Researcher: The target is a bacterial TOBE domain protein: MKLSARNILAGKVTAVETGNVTTHVKIDIGGTVVTASITNEAAADLALKVGDEACAIIKASDVIVGKN

The starting antibody Fv, numbered sequentially along each chain, is: VH: QVQLVQSGAEVKKPGASVKVSCKASGYTDTNGFIHWVRQAPGQGLEWMGYIMPATGDTKYAQNFQDRVTMTRDTSISTAYMELSRLRSDDTAVYYCARTPVNFANYEEDYWGQGTTVTVSS VL: DIVMSQSPSSLSASVGDRVTITCKSSQSLLIKEAGLSWLAWYQQKPGKSPKLLIYWADNLKSGVPDRFSGSGSGTDFTLTISSLQPEDFATYYCQQYFFTLTFGQGTKLEIK

Structure prediction before any mutation:
Amino acid sequence: MKLSARNILAGKVTAVETGNVTTHVKIDIGGTVVTASITNEAAADLALKVGDEACAIIKASDVIVGKN
Amino acid sequence: QVQLVQSGAEVKKPGASVKVSCKASGYTDTNGFIHWVRQAPGQGLEWMGYIMPATGDTKYAQNFQDRVTMTRDTSISTAYMELSRLRSDDTAVYYCARTPVNFANYEEDYWGQGTTVTVSS
Amino acid sequence: DIVMSQSPSSLSASVGDRVTITCKSSQSLLIKEAGLSWLAWYQQKPGKSPKLLIYWADNLKSGVPDRFSGSGSGTDFTLTISSLQPEDFATYYCQQYFFTLTFGQGTKLEIK
């Protein structure tokens, strides 16, 4: 099955903040920061460090559009 | 229409430096990457590096690392590539480009018209 | 560093022919989570800037004729032109674009 739309947001990691069960990863995608919440295990498996090149990958169906 | 407009042709002597500009006209998102790519006469395309215009962050190809500097001036929507210690084999057309790695437009395909740099004694 | 290898380096063909160009990456270009590969195909005519034909290995850019198609995933990729037209005689490049750009050496497609 071929998915018709995805949002792939390329950037650099600016923060890796480990909590009790999850790690918050901040990715600067060119002046805007996207925050992801992933398991501590996933963050360790990816060996994420500040300065790493990384992508935020967001299903189009998970994007909520707001307008006034 | 979005356009990348580059500075004009340059003739340089070995050992000199060249600085090529790349001005965005029309609406463009400052997010993402501006790449610099060169093409020697009769040769293929060679990536030199990128700059992220919004942050100024850069990455250079290994073989240019010690000779290239990429900068930008966001107030005039312009990116710059400076290559120092020029050699005759730096004779090429130099392109700036925005390619499909940007979150806003994954079909992004804007290339400057190219800047011919000739390095001769 | 990622190395991109194209084959053939040149090709002679006639209008109406079907041609294929192959591209191999030294490393996998696959985004497992998305099922997409960081592979693009460009067309370049003499004296002109390259133009994007295909992105994510098999997605045709808007406005590009459907005689162009891409296939492959991971390390092995193919560009196919199903019925050559006179305007298709050009040089073709594959390109990986995971943050950096690496181009294949190009395939010059000439009229027979």
């Amino acid at each position: 099955m071929k998915l018709s739309a995805r949002n792939i947001l390329a950037g650099k990691v600016t923060a890796v903040e480990t909590g009790n069960v999850t790690t918050h990863v901040k990715i600067d995608i060119g002046g805007t920061v996207v925050t992801a919440s992933i398991t501590n295990e996933a963050a360790a498996d990816l060996a994420l460090k500040v300065g790493d090149e990384a992508c935020a990958i967001i299903k189009a169906s998970d994007v909520i559009v707001g307008k006034n | 229409q979005v356009q990348l407009v580059q500075s004009g042709a340059e003739v340089k002597k070995p050992g000199a430096s060249v600085k090529v500009s790349c001005k965005a006209s029309g609406y463009t998102d400052t997010n993402g990457f501006i790449h610099w790519v060169r093409q020697a006469p009769g040769q293929g395309l060679e990536w030199m590096g990128y700059i992220m215009p919004a942050t100024g962050d850069t990455k250079y190809a290994q073989n240019f690392q010690d000779r290239v500097t990429m900068t930008r001036d966001t107030s005039i929507s312009t990116a710059y590539m400076e290559l120092s210690r020029l050699r005759s084999d730096d004779t090429a057309v130099y392109y700036c480009a925005r390619t499909p790695v940007n979150f806003a437009n994954y079909e992004e395909d804007y290339w400057g018209q190219g800047t011919t740099v000739t390095v001769s004694s | 560093d990622i190395v991109m290898s194209q084959s053939p380096s040149s090709l002679s063909a006639s209008v109406g022919d079907r041609v294929t160009i192959t591209c191999k990456s030294s490393q996998s270009l696959l985004i497992k989570e998305a099922g997409l590969s960081w592979l693009a195909w460009y067309q370049q005519k003499p004296g002109k800037s390259p133009k994007l034909l295909i992105y994510w290995a098999d997605n045709l850019k808007s406005g590009v004729p459907d005689r162009f198609s891409g296939s492959g995933s991971g390390t092995d990729f193919t560009l196919t032109i199903s019925s050559l037209q006179p305007e298709d005689f050009a040089t073709y490049y594959c390109q990986q674009y995971f943050f950096t750009l690496t181009f294949g050496q190009g395939t010059k497609l000439e009229i027979k």

Modeller: All structures and binding effects here are computed rather than measured, and may be mistaken.

Researcher: Does binding rise after light F99H, in CDR-L3?

Modeller: No, predicted binding falls sharply. Light Phe99 lies against target Ala10, Gly11, Glu53, Ala54 and Cys55. The histidine variant cannot be placed reliably, so its contacts are unknown, but a smaller, more polar ring probably suits this largely nonpolar strand surface less well. The starting sequence remains the working design.

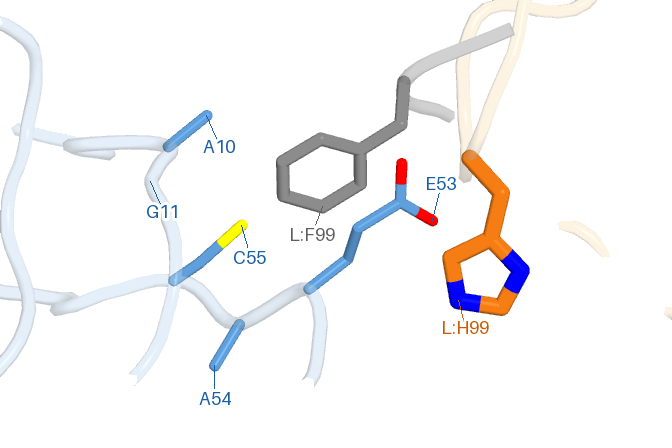
Light F99H is overlaid on the earlier pose, with the old side chain gray, the new one orange, and target Ala10, Gly11, Glu53, Ala54 and Cys55 blue. Throughout, dashed lines are the polar contacts of just the one model drawn; the text follows the consensus of the predictions, so the two can differ.

Researcher: Is light A34V, in CDR-L1, affinity-enhancing, affinity-reducing or neutral?

Modeller: Affinity-enhancing, by prediction. Light Ala34 rests on target Arg6, whereas valine grazes Leu3, Ala5 and Ile57. A larger hydrophobic side chain may suit those nonpolar neighbours, though such faint contacts explain the gain only partly. The working design takes on light Val34.

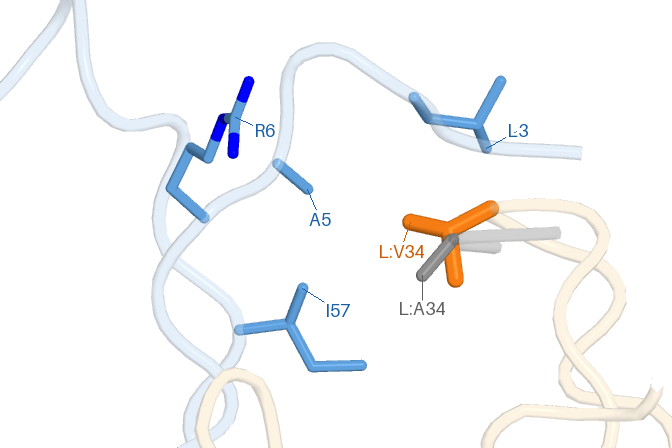
Light A34V is shown with target Leu3, Ala5, Arg6 and Ile57.

Researcher: In which direction does light V34L push binding?

Modeller: Nowhere much; modelled binding stays put. Leucine makes fuller contact than valine, against target Arg6, Ile8 and Ile57, and light Asn59 gains a hydrogen bond to the backbone of target Met1. However, light Trp38 loses its contact with target Ile8, so the changes may cancel. Valine stays.

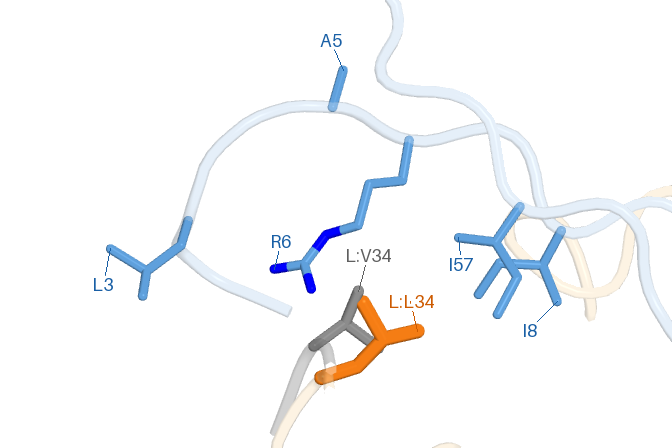
Light V34L is shown with target Leu3, Ala5, Arg6, Ile8 and Ile57.

Researcher: Does heavy F33Y, in CDR-H1, undermine what the working design does well?

Modeller: No, it is predicted to keep pace. Phenylalanine sits against target Ala10, while tyrosine, with its added hydroxyl, only brushes Ala10 and Gly11. Heavy Met52 gains contact with target Gly30, but heavy Lys59, Val101 and Phe103 lose packing against target Glu53, Ala10 and Cys55, respectively. Why those losses cost so little is unclear. Heavy Phe33 is retained.

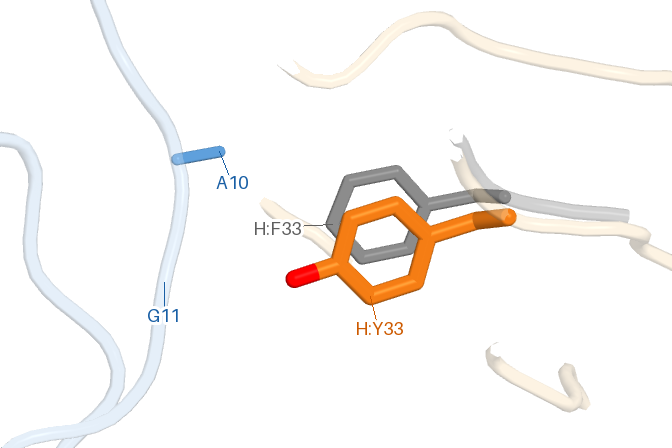
Heavy F33Y appears beside target Ala10 and Gly11.

Researcher: Does binding rise with heavy F103L, in CDR-H3?

Modeller: Yes, computed binding rises. Both residues form a backbone-to-backbone hydrogen bond with target Ile8 and nestle against Ile8 and Ala10. Leucine gives up target Cys55, and heavy Val101 loses packing with target Ala10, while light Trp56 gains target Leu3. Perhaps the smaller hydrophobe lets the interface settle differently, but the contacts offer no clear explanation. Heavy Leu103 is carried forward.

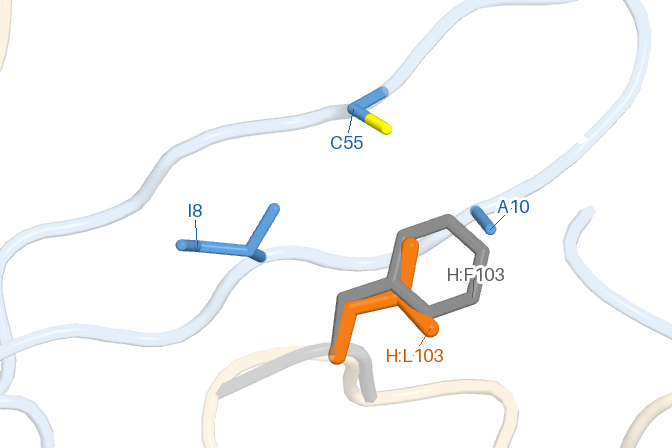
Heavy F103L appears beside target Ile8, Ala10 and Cys55.

Researcher: How would you categorise the effect of light F98W, in CDR-L3, on affinity?

Modeller: Neutral, in the prediction. Light Phe98 only skims target Glu53 and Cys55, and the broader tryptophan ring settles against Ala54 and Cys55. That closer contact brings no evident benefit, so the working design keeps phenylalanine.

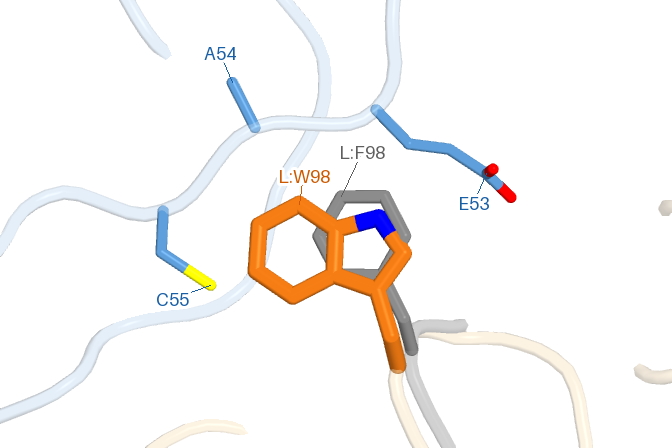
Light F98W is drawn with target Glu53, Ala54 and Cys55.

Researcher: Which way does heavy A104V, in CDR-H3, move binding?

Modeller: It is expected to stay about level. Alanine contacts target Leu3, and valine extends that to Arg6, Asn7 and Ile8. Heavy Tyr50 also gains contact with target Lys12. There seems to be room for a branched side chain but little reward for filling it. Alanine remains.

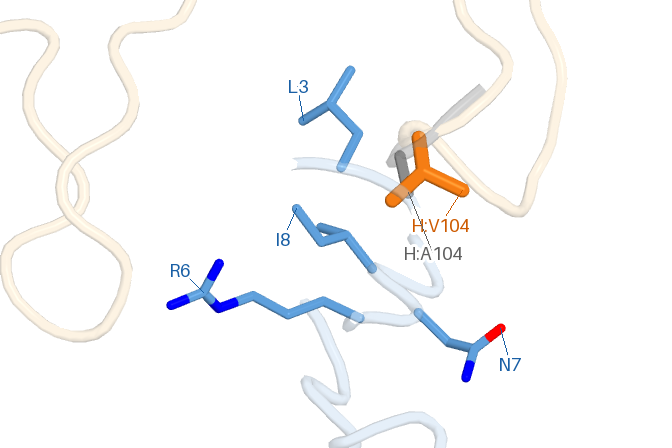
Heavy A104V is drawn with target Leu3, Arg6, Asn7 and Ile8.

Researcher: Does heavy D57E, in CDR-H2, undermine the working design?

Modeller: Yes, it weakens predicted binding. Aspartate and glutamate both make only marginal contact with target Lys12, so the contacts do not explain the decline. The charge is unchanged, which suggests that glutamate's extra length or flexibility is the cost. Heavy Asp57 stays.

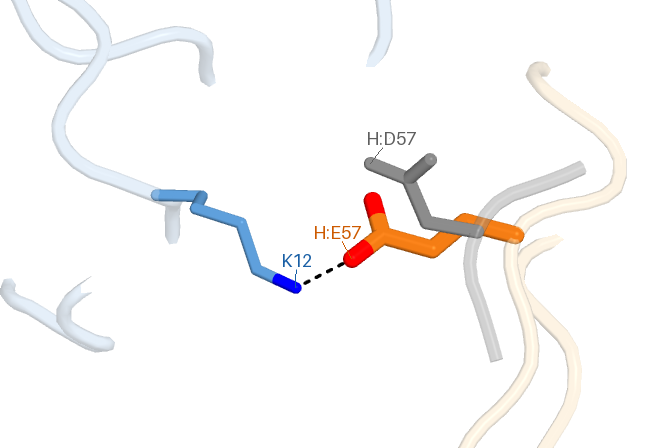
Heavy D57E is shown near target Lys12.

Researcher: The next step is light L36F, in CDR-L1. Does binding rise?

Modeller: No, modelled binding stays flat. Leucine leans on target Leu3, while phenylalanine meets Lys2 and Ile8 instead. This looks like an exchange of comparable contacts, and the mutation is not kept.

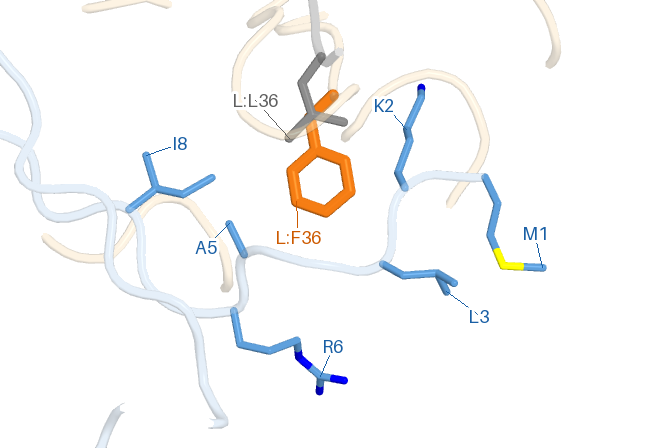
Light L36F is shown with target Met1, Lys2, Leu3, Ala5, Arg6 and Ile8.

Researcher: Categorise heavy M52W, heavy L103F and light I31L together: enhancing, reducing or neutral?

Modeller: The set is predicted to enhance affinity. In CDR-H2, heavy Met52 hardly reaches the target loop at Ile29 and Gly30, whereas tryptophan covers both, along with strand residues Ala10 and Gly11. Glycine and alanine leave a shallow surface that plausibly suits a broad, flat ring. Restoring heavy Phe103 recovers target Cys55 and preserves the Ile8 and Ala10 contacts. In CDR-L1, light Ile31 only grazes target Ile57, while leucine fits against Ile8 and Ile57.

Elsewhere, heavy Asp57 gains a salt bridge with target Lys12, heavy Ala104 meets target Ile8, and light Val34 closes on target Ile57. Packing is lost between heavy Lys59 and target Glu53, and between light Phe99 and target Gly11. All three mutations enter the working design, and none can be credited alone.

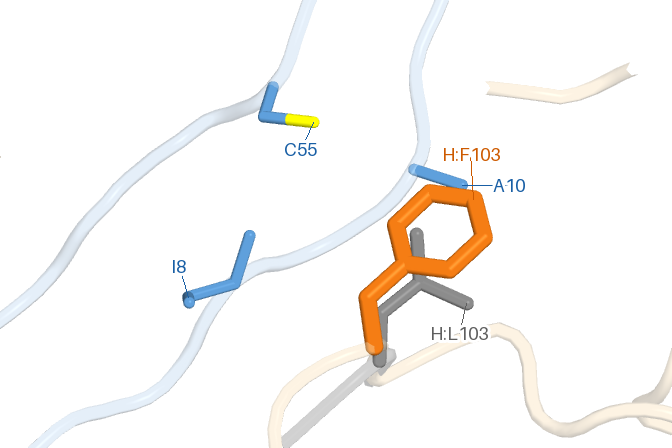
Heavy L103F is drawn with target Ile8, Ala10 and Cys55.

Researcher: In which direction does heavy F103R push binding?

Modeller: Downward, by prediction. Arginine keeps the backbone hydrogen bond and the packing with target Ile8 and Ala10, but loses Cys55. Heavy Trp52 also loses target Ala10, and heavy Ala104 and light Leu31 lose target Ile8, although heavy Val101 gains target Leu9 and light Phe99 regains target Gly11. Leucine also lacks the Cys55 contact yet fares well, so the likelier trouble is a long, charged side chain on a nonpolar patch. Phenylalanine stays.

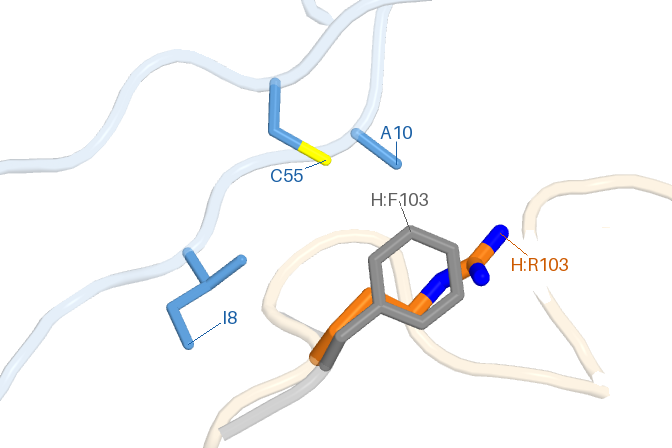
Heavy F103R appears with target Ile8, Ala10 and Cys55.

Researcher: Does light G35N, in CDR-L1, undercut the working design?

Modeller: No, its computed binding keeps pace. Neither glycine nor asparagine touches the target consistently, which probably explains why adding a polar side chain matters little. Glycine is retained.

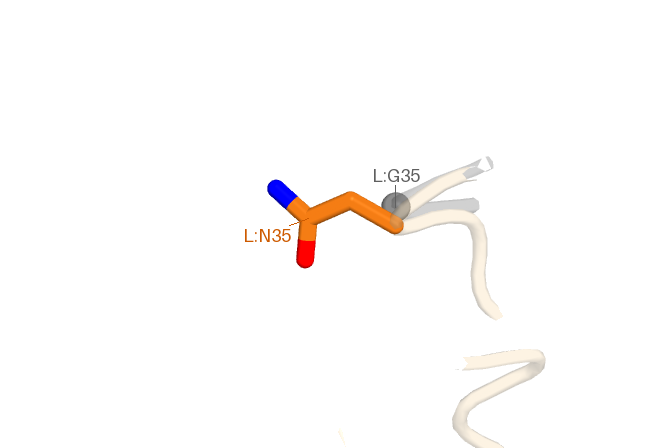
Light G35N is shown with no target residue close enough to draw.

Researcher: Does binding rise when light S37N, light N59D and light F98W come in one step?

Modeller: No, it is predicted to fall. Light position 37 has no lasting target contact as serine or asparagine. In CDR-L2, light Asn59 brushes target Leu3, while aspartate brushes Lys2. Light Trp98 again replaces faint contacts with packing against target Ala54 and Cys55. Meanwhile, light Tyr55 and Trp56 both lose target Leu3, and that lost hydrophobic contact may be the cost. Light F98W alone is neutral in an earlier background, which points tentatively to the other mutations or the combination. None is kept.

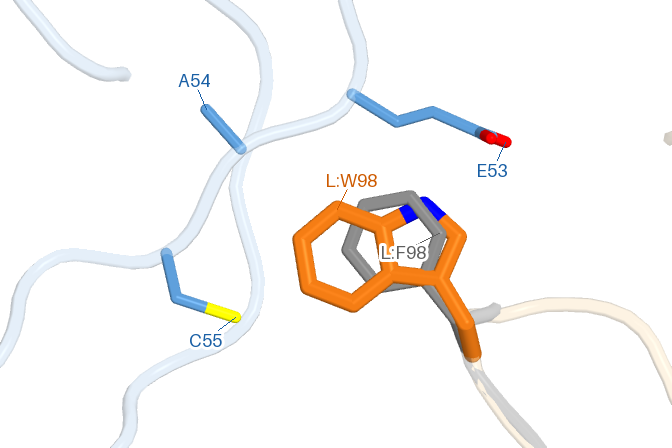
Light F98W appears beside target Glu53, Ala54 and Cys55.

Researcher: How would you classify heavy V101I, heavy F103M and light F99P in combination?

Modeller: Strongly affinity-reducing, as modelled. In CDR-H3, heavy Ile101 keeps valine's backbone hydrogen bond to target Ala10. Heavy Met103 keeps the Ile8 backbone bond and packing with target Ile8 and Ala10, but drops Cys55. Light Pro99 retains only target Glu53, giving up Ala10, Ala54 and Cys55, and heavy Trp52 also loses target Ala10. Removing the light Phe99 ring is a plausible cause, given the histidine result, but this step does not isolate it. The working design is unchanged.

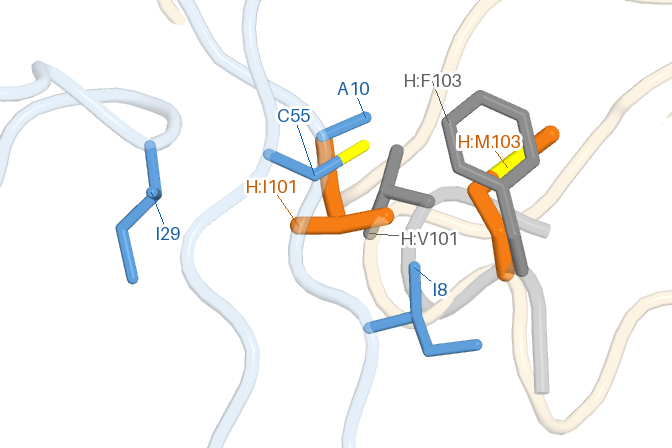
Heavy F103M and heavy V101I are shown with target Ile8, Ala10, Ile29 and Cys55.

Researcher: Which way does heavy N102V, in CDR-H3, push binding?

Modeller: Steeply downward, in the prediction. Heavy Asn102 hydrogen-bonds to target Asn7 and the backbone of Ile8, while lying against Asn7 and Leu9. Valine keeps only the Leu9 contact. Heavy Trp52, Phe103 and Ala104 also lose target Ala10, Cys55 and Ile8, respectively, though light Phe99 regains target Gly11. The amide probably anchors the loop through bonds that valine's side chain cannot form. Asparagine stays.

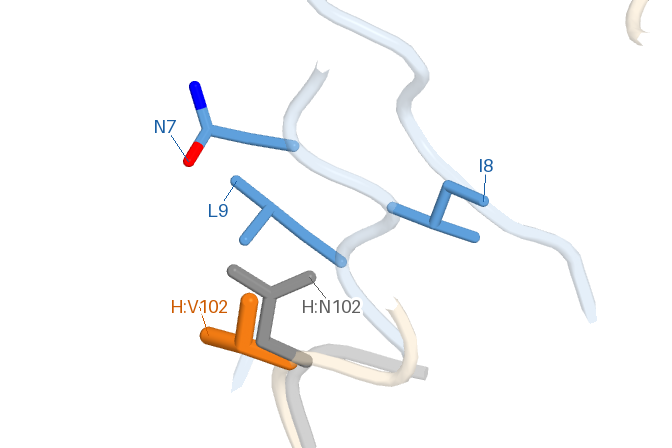
Heavy N102V is drawn with target Asn7, Ile8 and Leu9.

Researcher: Which design ranks highest overall?

Modeller: The one carrying heavy M52W, light I31L and light A34V, which is predicted to bind far better than the start and has a confidently modelled interface: VH: QVQLVQSGAEVKKPGASVKVSCKASGYTDTNGFIHWVRQAPGQGLEWMGYIWPATGDTKYAQNFQDRVTMTRDTSISTAYMELSRLRSDDTAVYYCARTPVNFANYEEDYWGQGTTVTVSS VL: DIVMSQSPSSLSASVGDRVTITCKSSQSLLLKEVGLSWLAWYQQKPGKSPKLLIYWADNLKSGVPDRFSGSGSGTDFTLTISSLQPEDFATYYCQQYFFTLTFGQGTKLEIK

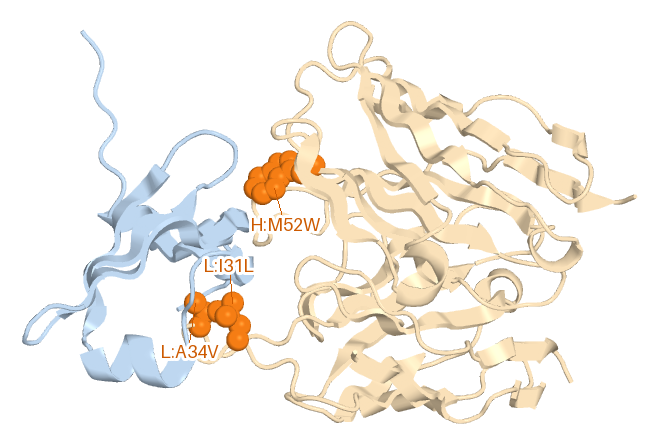
The whole complex shows the target in pale blue and the binder in pale orange, with heavy M52W, light I31L and light A34V as orange spheres.

Researcher: What does this target want from a binder?

Modeller: The predictions favor hydrogen bonds along the target strand from Asn7 to Ala10, surrounded by hydrophobic packing. Heavy Val101 and Phe103 supply backbone bonds, and heavy Asn102 supplies a side-chain amide. Heavy position 103 suits leucine or phenylalanine, with leucine ahead in the only direct comparison. Light position 99 favors a nonpolar aromatic ring over target Ala10 and Glu53 through Cys55, and light position 34 favors valine or leucine.

The best model also has heavy Trp52 spanning target Ala10, Gly11, Ile29 and Gly30, light Leu31 against target Ile8 and Ile57, and light Tyr55 and Trp56 against target Leu3. Its salt bridges join heavy Asp57 to target Lys12 and heavy Lys59 to target Glu53.

The predictions argue against replacing light Phe99, removing the amide at heavy 102, placing arginine at heavy 103 or lengthening the acid at heavy 57. Extra bulk alone at light 36, light 98 or heavy 104 brings no expected gain.